# Mutating a nanobody against a Cytobacillus SLH domain-containing protein

Our target was an SLH domain-containing protein from Cytobacillus.

Target sequence: MKKLFLNMISIISFAPFITQVTQADVTNNLRKLKDYSWFNAYLQNEIYRNLIIHNVRVRNVIGEFNEKRFNHGSYQKKMDKKLNTVLLNEEIRTNV

Starting nanobody, numbered sequentially along its chain: EVQLVESGGGLVQTGDSLRLSCAASGSNFSLYIFAWFRQAPGKQRELVARVDADGSAGYADFAKVRFTISRDTAKQTVYLQMSSLRPEDTAVYYCAVLVGDDIYWGQGTQVTVSS

Every structure and binding effect here was computed rather than measured, so however plausible it seems, it remains a prediction.

## Across the nanobody's CDR loops

We began with R50K + D101L, in the binder's CDR2 and CDR3, and this candidate ranked about level with the start. The starting nanobody had no reliable placement on the target, so there were no old contacts to compare. In the candidate, K50 hydrogen-bonded to the backbone of target I92 and N95 and lay against those residues and V96, while the backbone of L101 bonded to target N89. These contacts did not explain the tie, and the start remained the best design so far.

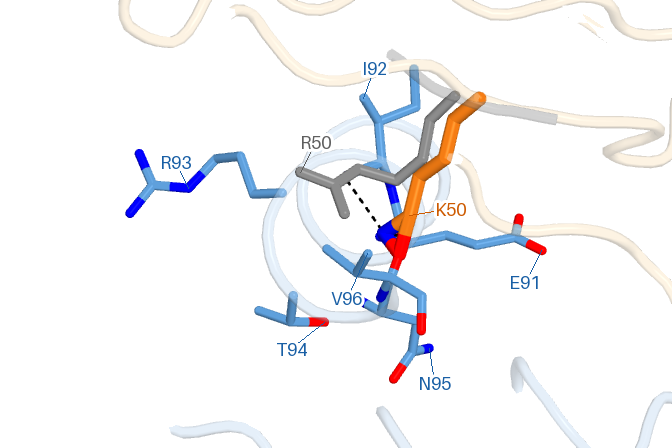
R50K beside target E91 through V96, with the old side chain gray, the new one orange and the target's residues blue, as in all the close-ups. The close-ups each come from a single predicted structure, whose polar contacts are dashed; only those that persist from model to model count as bonds in the text.

I33L + I103L, in CDR1 and CDR3, ranked lower than the start. Both mutations kept a hydrophobic side chain of the same size and only moved its branch point. The model could not place this binder with confidence, so the drop could not be traced to a contact.

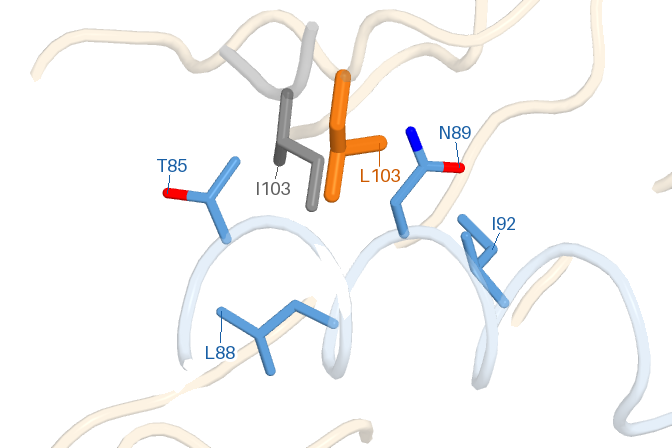
I103L with target T85, L88, N89 and I92.

Next came R50D + G100E, a predicted loss. One mutation reversed a positive charge in CDR2, and the other gave a flexible CDR3 glycine an acidic side chain. The binder became considerably more negative, but its position stayed uncertain, and we could not say whether charge was the cause.

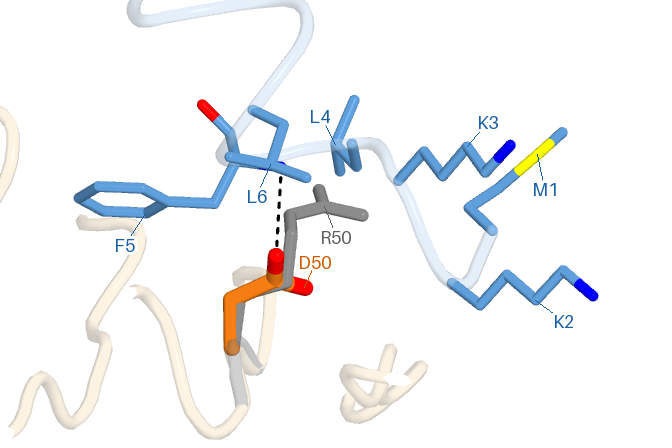
R50D with target M1 through L6, the old binder laid onto the new pose.

I33R + G100L also made a poorer predicted binder than the start. It put a long, charged side chain at a hydrophobic CDR1 position and a bulky one in place of the CDR3 glycine. No dependable interface emerged to show which mattered.

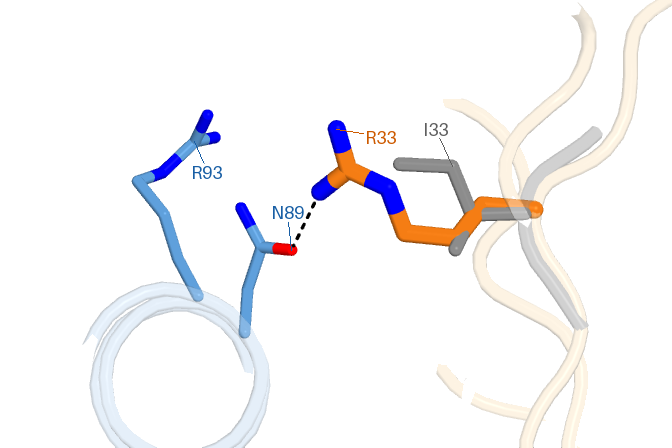
I33R with target N89 and R93, the old binder laid onto the new pose.

With L98I + D102Y, both in CDR3, the ranking went down. Isoleucine branches closer to the backbone than leucine, and tyrosine replaced a small acid with an aromatic ring. Neither had a contact we could trust.

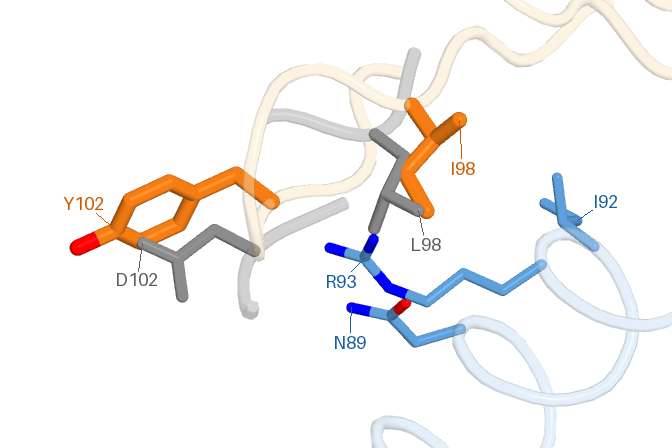
L98I + D102Y with target N89, I92 and R93.

N28L + I103P came out as a predicted loss. CDR1 gave up a polar amide, while CDR3 took on a proline, which restricts the backbone and removes its hydrogen-bond donor. That might have been costly, but with the complex unresolved it was only a guess.

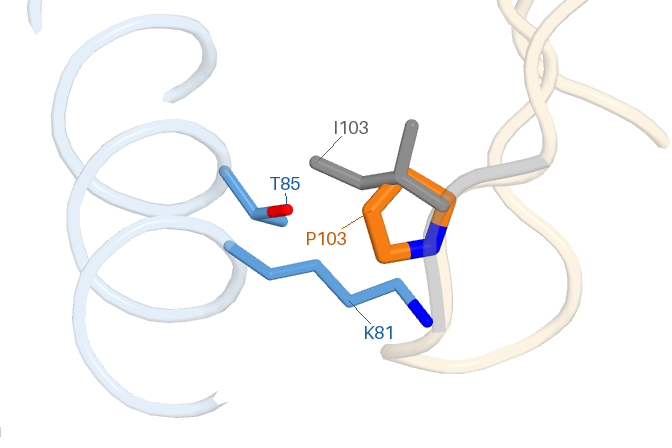
I103P with target K81 and T85, the old binder laid onto the new pose.

Y59M + G100E ranked below the start. A CDR2 aromatic ring became a flexible methionine, and again no clear binding arrangement appeared. Every candidate that had replaced binder G100 had now ranked lower, which hinted that glycine suited the loop, although each carried another mutation too.

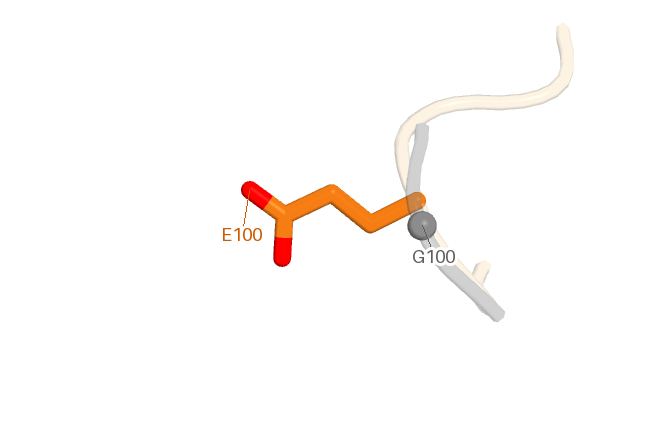
G100E, with no target residue close enough to be drawn.

## Along CDR3, with partners in CDR1 and CDR2

D101Y + I103G left the ranking essentially unchanged. Within CDR3, it exchanged an acid for an aromatic ring and removed a hydrophobic side chain altogether. The placement was still doubtful, so we could not tell whether both mutations were neutral or their effects cancelled. Neither was carried forward.

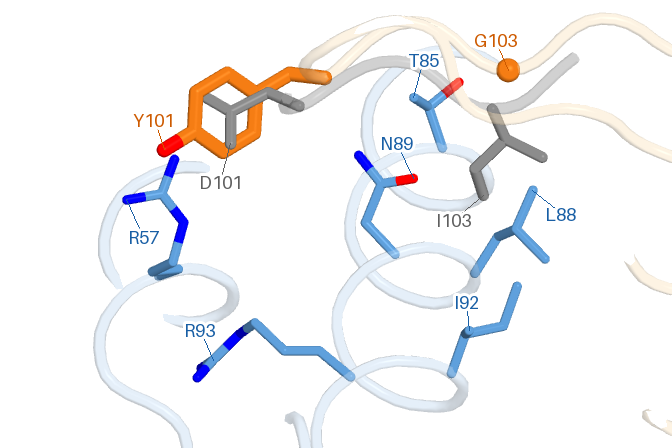
D101Y + I103G with target R57, T85, L88, N89, I92 and R93.

A35L + D101P was a poorer predicted binder than the start. It enlarged a small side chain at the end of CDR1 and stiffened CDR3 with proline. Crowding or a strained loop were both conceivable, but the model offered no firm contacts to decide between them.

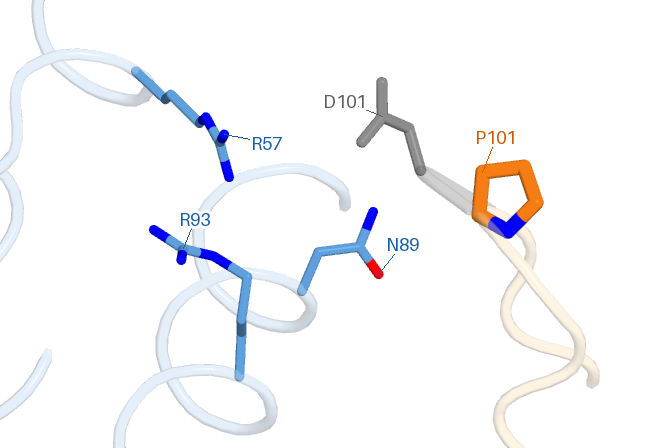
D101P with target R57, N89 and R93.

For R50L + L98I, the result was a lower rank. Leucine removed the charge and the side-chain hydrogen-bond donors at binder position 50, and isoleucine reshaped position 98. This candidate had no convincing position on the target either.

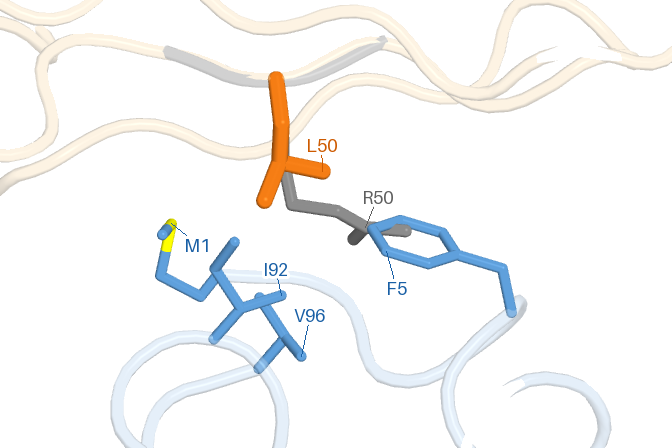
R50L with target M1, F5, I92 and V96, the old binder laid onto the new pose.

Y59L + I103L, in CDR2 and CDR3, gave no appreciable predicted gain or loss. I103L had ranked lower when paired with I33L, so the partner mutation seemed to matter. With neither complex well defined, contacts could not tell us why, and we kept the start.

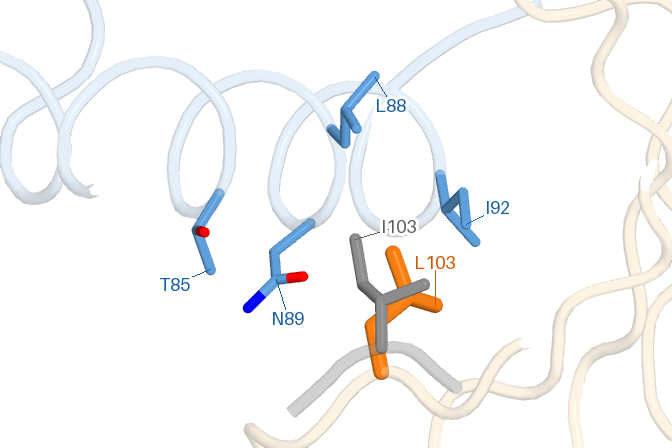
I103L with target T85, L88, N89 and I92.

L98F + D102T brought a predicted loss. In CDR3, a leucine grew into an aromatic ring and an acid became a small, neutral alcohol. The docking remained ambiguous, though by now both phenylalanine and isoleucine at binder position 98 had appeared only in lower-ranked pairs.

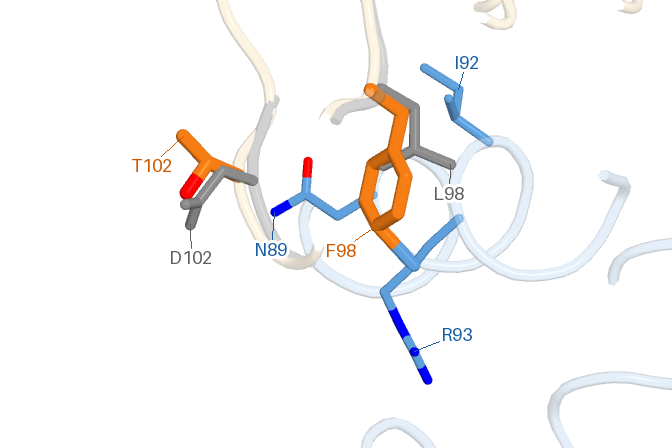
L98F + D102T with target N89, I92 and R93, the old binder laid onto the new pose.

N28L + D101L ranked lower as well. It put leucines at polar positions in CDR1 and CDR3, and the added hydrophobic surface produced no credible interface. The backbone bond that L101 had made alongside K50 could not be established here. The start was still the best design so far.

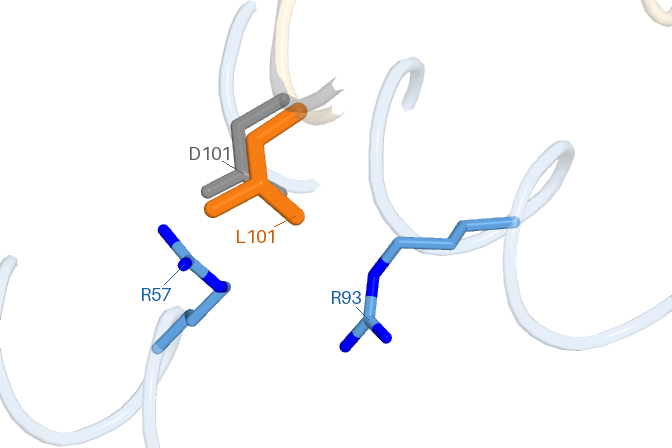
D101L with target R57 and R93, the old binder laid onto the new pose.

## The target's C-terminal helix and tail

G58A + I103A ranked higher than the start and became the best design so far. Where there had been no reliable placement, the backbone of binder A103, in CDR3, now hydrogen-bonded to N89 in the target's C-terminal helix. A58, in CDR2, only grazed N95 in the tail beyond it.

A backbone bond does not itself require alanine, so the smaller side chain may have helped by letting the loop approach the helix. Yet glycine at 103, paired with D101Y, had brought no predicted gain, so small size was not enough by itself. Alanine at 58 might also have steadied CDR2. Neither mutation was isolated, and both went forward.

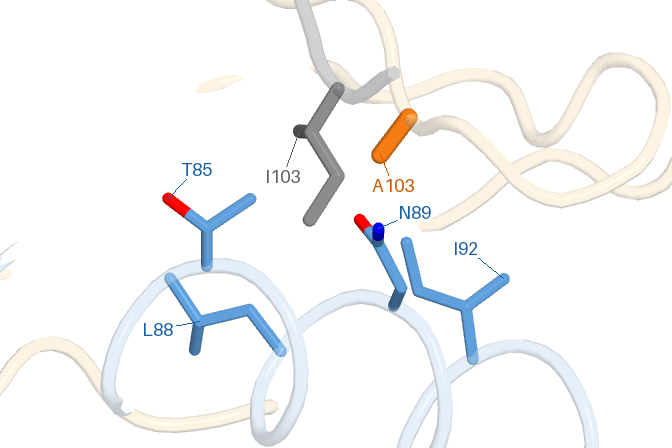
I103A with target T85, L88, N89 and I92.

On that design, L98V + G100D produced a large predicted loss. Binder L98 had rested against target N89, I92 and R93, and the backbone of G100 had hydrogen-bonded to R93. After these CDR3 mutations, the model no longer settled on an interface.

Valine may have been too short to fill leucine's place. Together with the isoleucine and phenylalanine candidates, this suggested a need for leucine's particular shape. Aspartate might look attractive near an arginine, but it may have denied the loop a conformation open to glycine, as glutamate and leucine may have done earlier. We could not separate the two effects, and G58A + I103A remained the best design so far.

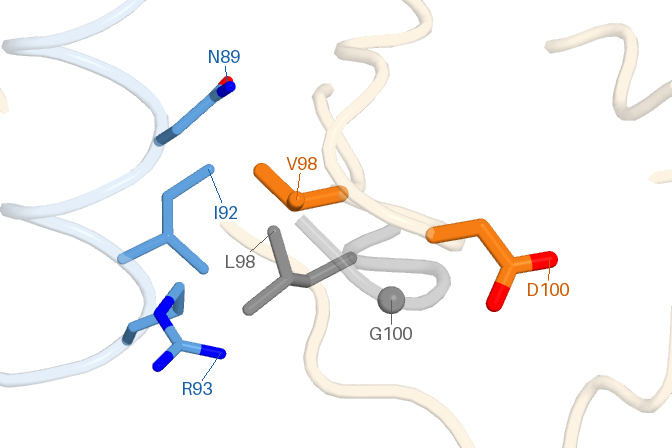
L98V + G100D with target N89, I92 and R93.

Adding R50K + D54G, both in CDR2, gave a large predicted gain, and this became the best design so far. Binder R50 had hydrogen-bonded to the backbone of target I92. K50 bonded to the backbone of E91, I92 and T94, and also packed against I92. Position 54 had no lasting target contact as either aspartate or glycine.

The end of a helix exposes backbone carbonyls, and lysine's compact, positive tip plausibly fitted among them better than arginine's broad, flat group. That would also fit the lower ranks with aspartate and leucine, which cannot donate such bonds. Still, R50K had given no predicted gain alongside D101L on the starting design, and D54G could have acted through loop shape or charge, so the credit belonged to the pair.

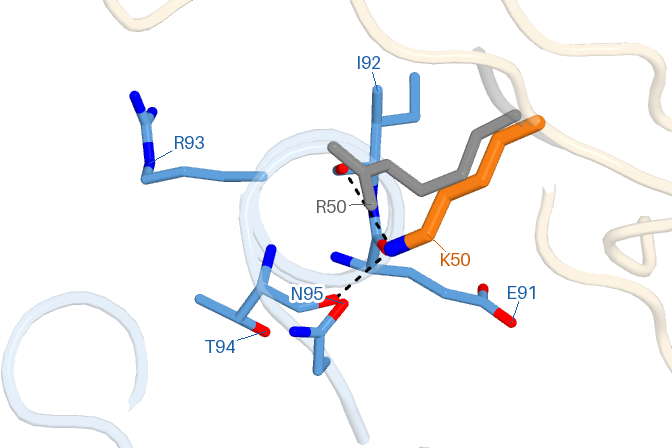
R50K with target E91, I92, R93, T94 and N95.

## The target's R57 and R93

With Y32N + D101Y added, we had a better predicted binder than the best design so far, and both mutations were kept. Binder position 32, in CDR1, made no sustained target contact before or after. In CDR3, D101 had formed salt bridges with target R57 and R93, packed against R93, and bonded through its backbone to N89 and R93.

Y101 gave up the salt bridges and the backbone bond to R93. It hydrogen-bonded to R57, lay against both arginines and kept the backbone bond to N89. Elsewhere, binder F37 lost its packing against target E91, and G100 lost its backbone bond to R93.

An aromatic ring can pair well with arginine, and exposed salt bridges often contribute little, so the exchange may have been worthwhile. But D101Y had made no evident difference alongside I103G, and Y32N may have contributed indirectly here. Any advantage of tyrosine probably depended on the surrounding design.

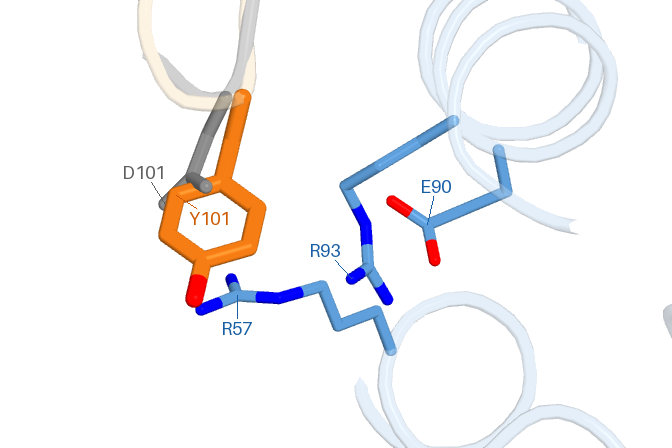
D101Y with target R57, E90 and R93.

## The interface as a whole

The best design overall carried Y32N + R50K + D54G + G58A + D101Y + I103A. It ranked far higher than the start, and its interface was predicted with confidence.

Final sequence: EVQLVESGGGLVQTGDSLRLSCAASGSNFSLNIFAWFRQAPGKQRELVAKVDAGGSAAYADFAKVRFTISRDTAKQTVYLQMSSLRPEDTAVYYCAVLVGYDAYWGQGTQVTVSS

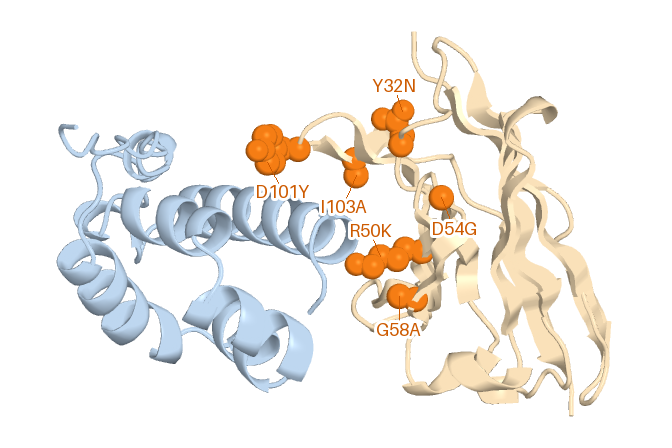
The whole final complex, with the target pale blue, the binder pale orange and the side chains that differ from the start as orange spheres.

So what did this target want? The predictions favored a hydrophobic surface around its C-terminal helix. Binder I33, A35, F37, K50 and L98 surrounded target I92, and L98 also reached R93. The framework supplied much of the rest: F37 and W105 met target L88, L47 met E91, and at target Y48, Q44 packed while R45 made a backbone hydrogen bond.

Around that core, the predictions favored lysine at binder position 50 for the backbone at the helix end, tyrosine at 101 for target R57 and R93, and alanine at 103, whose backbone joined that of 101 in bonding to target N89. They leaned against replacing binder L98 or G100, putting aspartate or leucine at 50, introducing proline at 101 or 103, and disturbing I33 or A35. Because the mutations came in pairs, and most lower-ranked candidates differed from a start whose placement was itself uncertain, these preferences were best read as predictions about combinations.